A lone tryptophan sits on one strand of the binding site in this outer membrane lipoprotein-sorting protein from Acidobacteriota, among leucines, valines and several arginines.

Target sequence: MSTAARSAFLLLSPALLQAQDGSALLAQVDRLRHPWPAYAVDVTLADGRATQRWRVQVRENGDARVEGLSKREQGRSVLVLGDRMWLLLPGSRRPVPVTPQQRLLGPASGGDLARTRFAEDYAVEAATPDAWEGQAATRLELRARRPALSWRTAHLWVAQDGRPLAGAFFLPSGKQARTVRFEAPVIVNGARLVPGLTLRDSSGQETRLAFDRWAPGPQEPARFALPEAL

The starting design is a helical minibinder of 76 residues: MDLNDALFLLDHMAPAGLAEKLREVAEDAYEETEGLSNKERMRAVAKAVEEFRGDDTDSQEYRDFADMLMELVEES

Co-folded model of the target and the binder:
């Protein structure tokens, strides 16, 4: 091994190298979770008591609409425009704004975790060799880039092949509020993607999200406007 | 405003750790008022949520949520 190669290696700080490598890992995770720039997908949420179905539409700019499909959810929508969220429901003439703190509270904040784009939303503060359930992994320590994001800090375990394994999300107090486990990627419509995930809250309650009926392509802009109050 | 609206609001806006209990509270209040008008039933739901007491119900966040729910019921 040449002296020049060893010297170049020693000039890179571990923290700077880890941050650069971590950002690439986050982008790869995001590609597995959002395999097209814009798309629609159906989501089944199951928490052992009830099953809900929702249709998610995602624009390239990150705006999202989540529309109820199952009987009890029909007529109800979540609209995410930038960092702002509203609830649309038949029983209210006006959209109901949701604060970032309120978004932390629900066991199935429909679009929030499913919409998250880690590389855009989080900075990597550390990348550490670790293991998840016996699999070699890199544990990424993440910090929110903006105050409007629900989770201020998070850890993400990424396998050596770049797939996400698990995540943990923390309250400002440092208390772990939620974990996620990712299903192994599959091929759908020629894209490798994560077909589901399981959320676990601080009480131990689990909610499974299963994604199906993926439809890549542009989404109609009119569906991402707040309805005018009458 | 119906029970499904209230459950939808609970799923996205209720305080952490209370969602399952509040869903039970809402469902129970709705069942106990069978036979009343929808608005009377939804007032009972909102009141039951407002009166529920648990570890995290002293927060301003909880009071704000409960007040918002009643306001939406009265507006409907």
């Amino acid at each position: 091994m040449s002296t020049a190669a060893r010297s170049a290696f020693l000039l890179l700080s571990p923290a700077l190298l880890q941050a650069q490598d971590g950002s690439a890992l986050l982008a790869q995770v995001d590609r597995l979770r959002h395999p097209w720039p814009a798309y629609a997908v159906d989501v089944t949420l199951a928490d052992g008591r009830a099953t809900q179905r929702w249709r998610v539409q995602v624009r390239e700019n990150g705006d999202a609409r989540v529309e109820g499909l199952s009987k009890r959810e029909q007529g109800r929508s979540v609209l995410v425009l930038g960092d702002r969220m509203w609830l649309l429901l038949p029983g209210s003439r006006r959209p109901v704004p949701v604060t970032p703190q309120q978004r932390l509270l629900g066991p199935a904040s429909g679009g929030d975790l499913a919409r998250t784009r880690f590389a855009e939303d989080y900075a990597v503060e550390a990348a550490t060799p670790d293991a998840w359930e016996g699999q070699a992994a890199t544990r990424l320590e993440l910090r929110a880039r903006r105050p409007a994001l629900s989770w201020r800090t998070a850890h993400l375990w990424v396998a050596q092949d770049g797939r996400p394994l698990a995540g943990a999300f923390f309250l400002p107090s440092g208390k772990q509020a939620r974990t996620v486990r990712f299903e192994a990627p599959v091929i759908v419509n020629g894209a490798r993607l994560v077909p589901g995930l399981t959320l676990r809250d601080s009480s131990g309650q689990e909610t499974r999200l299963a994604f199906d009926r993926w439809a890549p392509g542009p989404q109609e802009p009119a569906r991402f406007a707040l309805p005018e109050a009458l | 405003m119906d029970l499904n609206d209230a459950l939808f609001l609970l799923d996205h806006m209720a305080p952490a750790g209370l969602a399952e209990k509040l869903r039970e509270v809402a469902e129970d209040a709705y069942e106990e008022t069978e036979g009343l008008s929808n608005k009377e039933r939804m007032r009972a739901v909102a009141k039951a949520v407002e009166e529920f007491r648990g570890d995290d119900t002293d927060s301003q966040e909880y009071r704000d949520f409960a007040d918002m729910l009643m306001e939406l019921v009265e507006e409907s």

All structures and outcomes here come from computation, with none measured in the laboratory. Every replacement is in the binder, and each mutant is built on and compared with the baseline, the best design so far.

## Mutant 1

Aspartate 11 hydrogen-bonds to target Gln52, and leucine 72 rests on target Val96. What follows from changing aspartate 11 to threonine and leucine 72 to tryptophan?

The mutant comes out far behind in the prediction, with no reliable placement on the target. Tryptophan may be too bulky here, but the two effects cannot be separated.

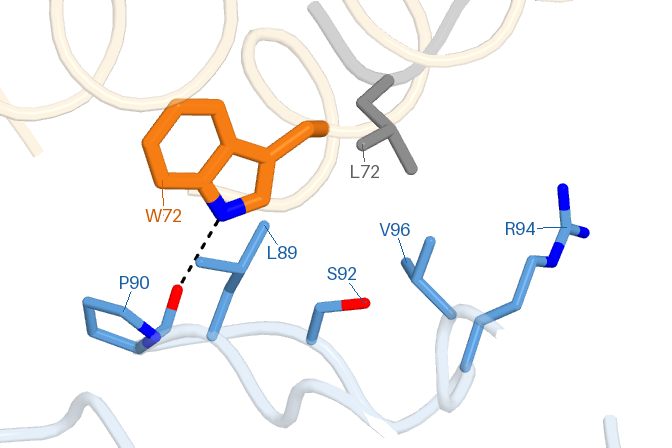
Leucine 72 to tryptophan near target Arg94 and Val96, with the old side chain gray, the new one orange and target residues blue. Each close-up shows one of several predicted models, with close polar atoms joined by dashes; some don't hold up in repeat predictions, and the text doesn't count them.

## Mutant 2

Phenylalanine 8 nestles among target Trp54, Arg76, Ser77, Val78, Leu87 and Leu89, and histidine 12 shares Val78 and Leu87. Proline 15 and glutamate 20 only graze the target. How do phenylalanine 8 to tyrosine, histidine 12 to tryptophan, proline 15 to glutamate and glutamate 20 to histidine fare?

They fall far behind in the prediction. Tyr8 hydrogen-bonds to the target's Ser77 backbone but leaves Val78 and Leu87, while Trp12 adds target Ala108 and Glu15 bonds to target Ser202. The new contacts may not repay the lost nonpolar packing at position 8.

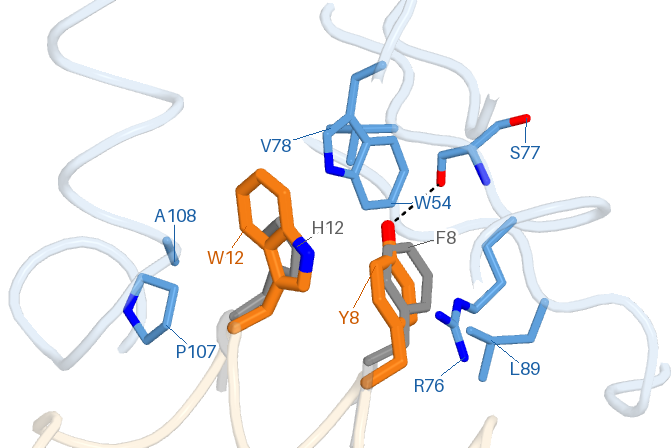
Phenylalanine 8 to tyrosine and histidine 12 to tryptophan, with target Trp54, Ser77, Val78 and Ala108.

## Mutant 3

Aspartate 5 forms a salt bridge with target Arg76, touches Leu89 and hydrogen-bonds to the Gly91 backbone. Alanine 16 brushes target Leu105. What about aspartate 5 to glutamate with alanine 16 to isoleucine?

The prediction puts this pair far behind, and its position is uncertain. Glutamate keeps the charge but may be too long for the same network, though isoleucine could also be responsible.

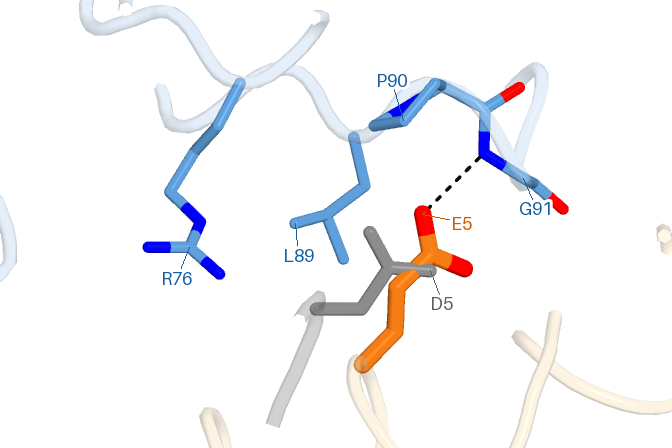
Aspartate 5 to glutamate beside target Arg76, Leu89 and Gly91.

## Mutant 4

Aspartate 5 pairs with target Arg76, glutamate 27 with Arg49, and glutamates 71 and 75 with Arg94. What comes of aspartate 5 to asparagine, glutamate 27 to arginine, glutamate 71 to methionine and glutamate 75 to aspartate?

The result is far behind in the prediction. The binder shifts, and of these positions only Asp75 keeps a salt bridge. Binder Asp2 also loses target Arg76, and Phe8 loses Trp54. Removing negative charge probably suits this arginine-rich surface poorly.

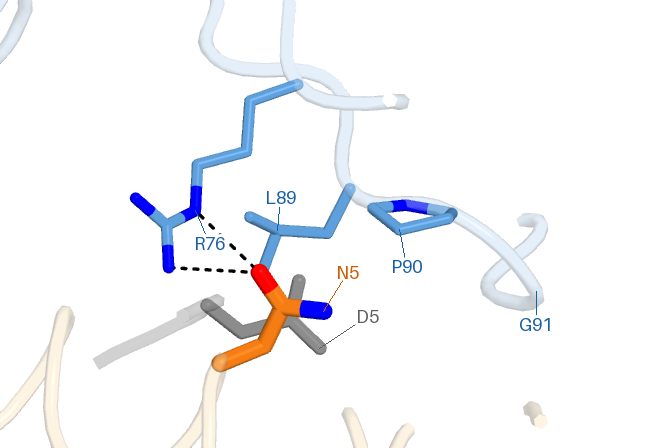
Aspartate 5 to asparagine, with target Arg76 and Pro90.

## Mutant 5

Aspartate 11 bonds to target Gln52, while alanine 14, in a loop, skims target Leu105 and Gly106. Where do aspartate 11 to asparagine and alanine 14 to leucine lead?

This mutant comes out ahead in the prediction and becomes the baseline. Asn11 loses the hydrogen bond, and both new residues lightly touch target Gly106 and Pro107. Such faint contacts do not explain the gain.

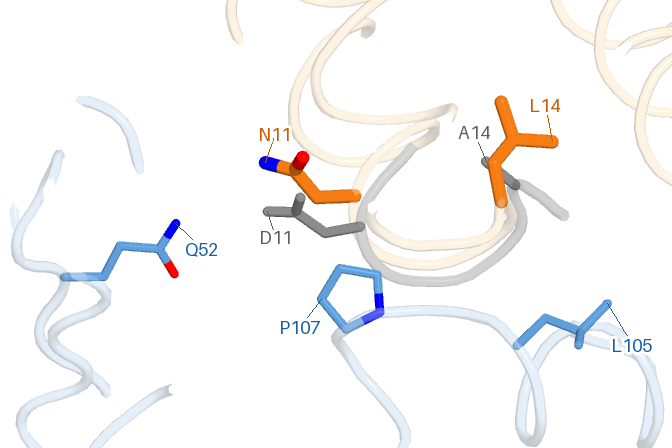
Aspartate 11 to asparagine and alanine 14 to leucine, near target Gln52, Leu105 and Pro107.

## Mutant 6

Methionine 13 lies against target Leu87, Val96 and Gln102, whereas threonine 33 has no lasting contact. How does methionine 13 to leucine with threonine 33 to serine compare?

It lands far behind in the prediction. Leu13 keeps target Gln102 but trades Leu87 and Val96 for Val98. Losing Leu87 may matter, or serine may affect the binder's second helix.

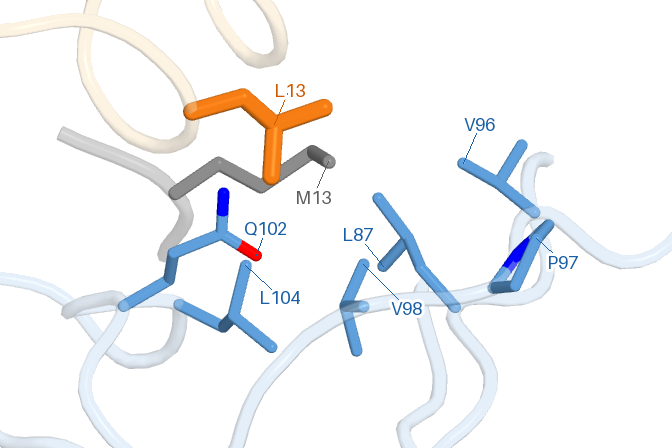
Methionine 13 to leucine among target Leu87, Val96, Val98 and Gln102.

## Mutant 7

Leucine 7 and asparagine 11 graze the target, proline 15 now rests on its Leu105, and glutamate 71 pairs with its Arg94. What happens with leucine 7 to valine, asparagine 11 to phenylalanine, proline 15 to lysine and glutamate 71 to aspartate?

The prediction leaves them far behind, without a dependable binding position. Losing proline may loosen the loop, one of several possible causes.

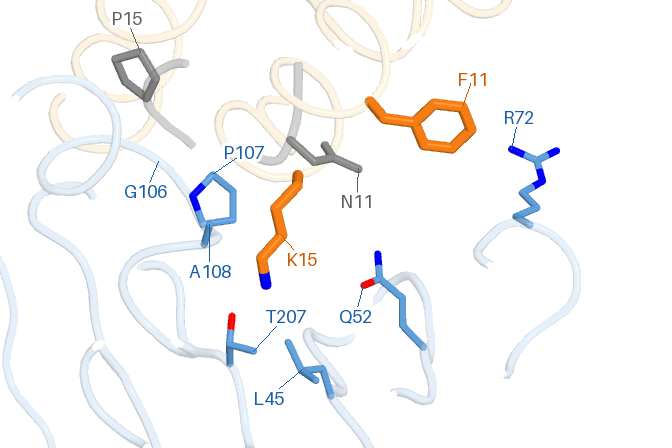
Asparagine 11 to phenylalanine and proline 15 to lysine, overlaid on the baseline pose near target Gln52, Arg72 and Pro107.

## Mutant 8

Methionine 1 touches target Leu89, phenylalanine 8 and methionine 13 flank Leu87, and proline 15 meets Leu105. What is the effect of methionine 1 to tyrosine, phenylalanine 8 to serine, methionine 13 to threonine and proline 15 to valine?

This set trails far behind in the prediction and finds no convincing fit. Small polar side chains at 8 and 13 probably leave the nonpolar patch unfilled.

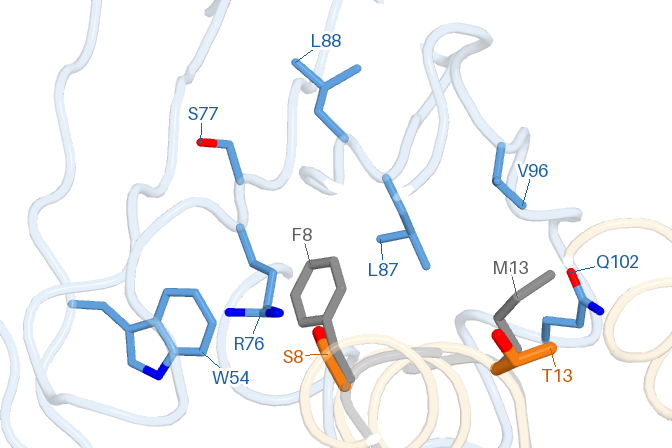
Phenylalanine 8 to serine and methionine 13 to threonine, overlaid on the baseline pose by target Trp54, Leu87 and Val96.

## Mutant 9

Methionine 1 and leucine 9 touch target Leu89, asparagine 4 lies on Arg72, and glutamate 75 pairs with Arg94. How do methionine 1 to threonine, asparagine 4 to tyrosine, leucine 9 to phenylalanine and glutamate 75 to methionine perform?

They finish far behind in the prediction. The binder sits differently, with Phe9 and Met75 against target Leu171. Larger rings and a lost salt bridge may disfavor the original arrangement.

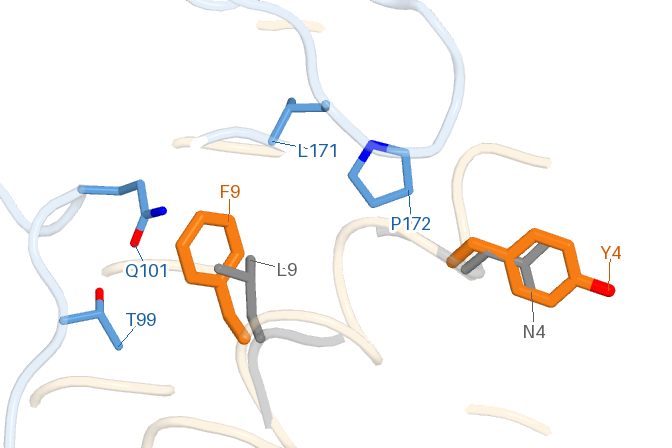
Leucine 9 to phenylalanine and asparagine 4 to tyrosine, with the old binder overlaid on the new pose near target Gln101, Leu171 and Pro172.

## Mutant 10

Phenylalanine 8 lies against target Trp54. Glutamate 20 now pairs with target Arg49, arginine 23 sits near that same positive charge, and glutamate 71 pairs with Arg94. What about phenylalanine 8 to glycine, glutamate 20 to proline, arginine 23 to glutamine and glutamate 71 to aspartate?

The mutant is far behind in the prediction, its placement unresolved. Glycine removes the ring, and both glycine and proline can destabilize helices, probably outweighing any relief from charge repulsion.

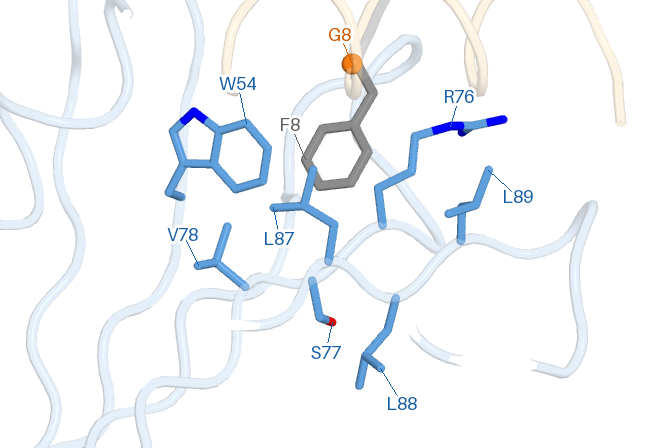
Phenylalanine 8 to glycine, overlaid on the baseline pose by target Trp54, Val78 and Leu87.

## Mutant 11

Asparagine 4 and glutamate 27 meet target Arg72, leucine 9 covers Leu89 and Val96, and proline 15 touches Leu105. What results from asparagine 4 to leucine, leucine 9 to methionine, proline 15 to leucine and glutamate 27 to glutamine?

Together they drop far behind in the prediction, yielding no trustworthy complex. Neutral glutamine cannot keep the salt bridge to Arg72, which may contribute.

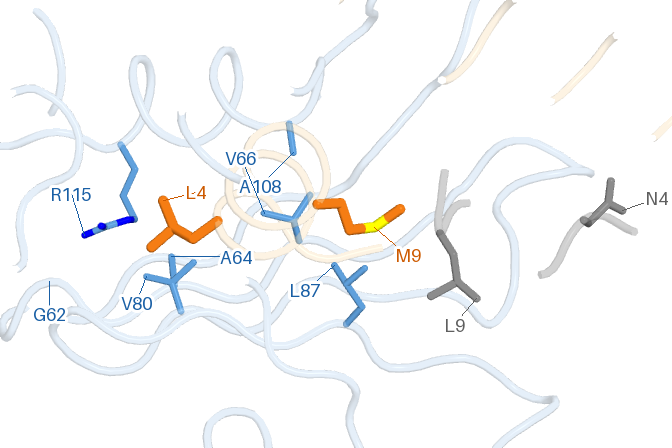
Asparagine 4 to leucine and leucine 9 to methionine, overlaid on the baseline pose with target Val66, Val80 and Leu87.

## Mutant 12

Glutamates 20 and 75 pair with target Arg49 and Arg94, respectively. How does the design respond to glutamate 20 to isoleucine and glutamate 75 to glutamine?

It comes out far behind in the prediction, with no settled position. Both replacements remove an arginine's charged partner, suggesting that these salt bridges help orient the binder.

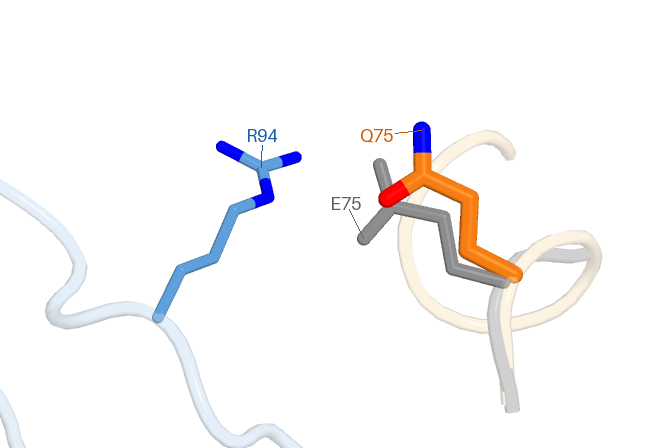
Glutamate 75 to glutamine, overlaid on the baseline pose beside target Arg94.

## Mutant 13

Asparagine 11 lightly touches target Gln52, Gly106 and Pro107, and leucine 72 skims Ser92, Arg94 and Val96. What do asparagine 11 to valine and leucine 72 to isoleucine do?

The prediction places them far behind and cannot locate the binder reliably. The old contacts explain little, though both new side chains branch near the backbone, which can strain helices.

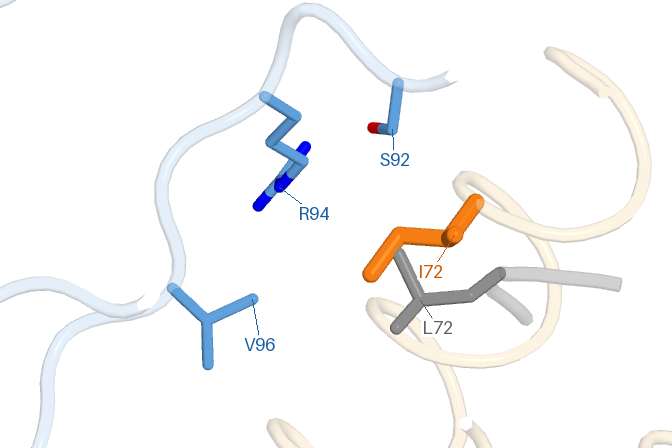
Leucine 72 to isoleucine near target Ser92, Arg94 and Val96.

## Mutant 14

Alanine 16 makes a backbone hydrogen bond with target Leu105 and touches Pro107, while glutamate 32 has no regular partner. Where does alanine 16 to arginine with glutamate 32 to alanine stand?

It stands far behind in the prediction. Arg16 loses both contacts and approaches target Arg49, so repulsion in this particular arrangement is a plausible cause.

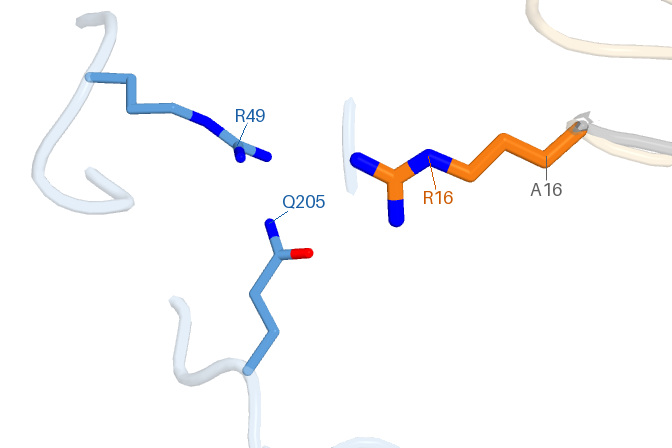
Alanine 16 to arginine, with the old binder overlaid on the new pose near target Arg49 and Gln205.

## Mutant 15

Methionine 13 contacts target Leu87, Val96 and Gln102, glutamate 61 touches Gln101, methionine 68 brushes Val96, and glutamate 32 has no steady partner. What follows from methionine 13 to leucine, glutamate 32 to alanine, glutamate 61 to tyrosine and methionine 68 to leucine?

The prediction puts this mutant ahead, and all four replacements enter the baseline. Tyr61 spreads across target Gln101, Gln102 and Leu105. Leu13 keeps Leu87 this time and hydrogen-bonds to Gln102 through its backbone, while Leu68 grazes target Arg94 and Val96. The broad tyrosine ring may help, but its effect is not isolated.

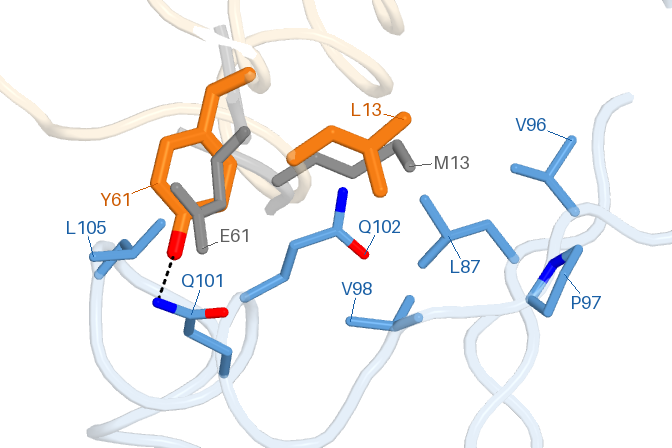
Methionine 13 to leucine and glutamate 61 to tyrosine, with target Leu87, Gln101, Gln102 and Leu105.

## Mutant 16

Alanine 16 now only skims target Leu105, and lysine 21 has no lasting contact. How do alanine 16 to arginine and lysine 21 to glutamate compare?

They come out about level in the prediction, so the baseline stays. Arg16 forms a salt bridge with target Asp201, hydrogen-bonds to Ser203 and touches Gln205. Binder Arg23, however, nears target Arg72, possibly offsetting these gains. Arginine's effect at position 16 appears to depend on its surroundings.

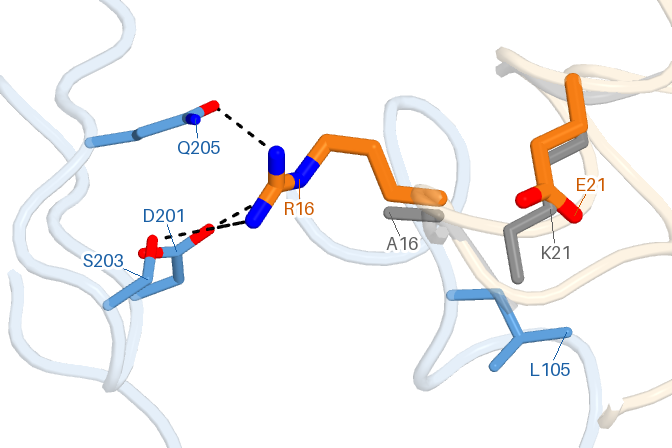
Alanine 16 to arginine, with target Asp201, Ser203 and Gln205.

## What the predictions favor

The best design is mutant 15, which also carries Asn11 and Leu14 from mutant 5. Its interface is predicted with confidence, and it comes out ahead of the start.

Final sequence: MDLNDALFLLNHLLPAGLAEKLREVAEDAYEATEGLSNKERMRAVAKAVEEFRGDDTDSQYYRDFADLLMELVEES

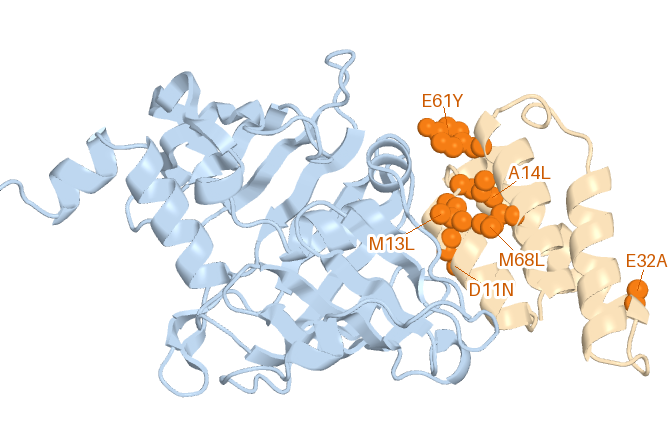
The final complex, with the target pale blue, the binder pale orange and side chains differing from the start as orange spheres.

The predictions favor a nonpolar center on the first helix: Phe8 against target Trp54, Val78, Leu87 and Leu89, supported by Leu9, His12 and a leucine or methionine at 13 that reaches Leu87. Binder Pro15 and the aromatic Tyr61 cover target Leu105. Around this center they favor acidic side chains, with binder Asp2 and Asp5 facing target Arg76, Glu20 facing Arg49, and Glu71 and Glu75 facing Arg94.

Because replacements always come in groups, the cautions are inferences. The predictions argue against shrinking Phe8 or making it polar, replacing Pro15, neutralizing or resizing the acids that meet arginines, and adding positive charge beside target Arg49.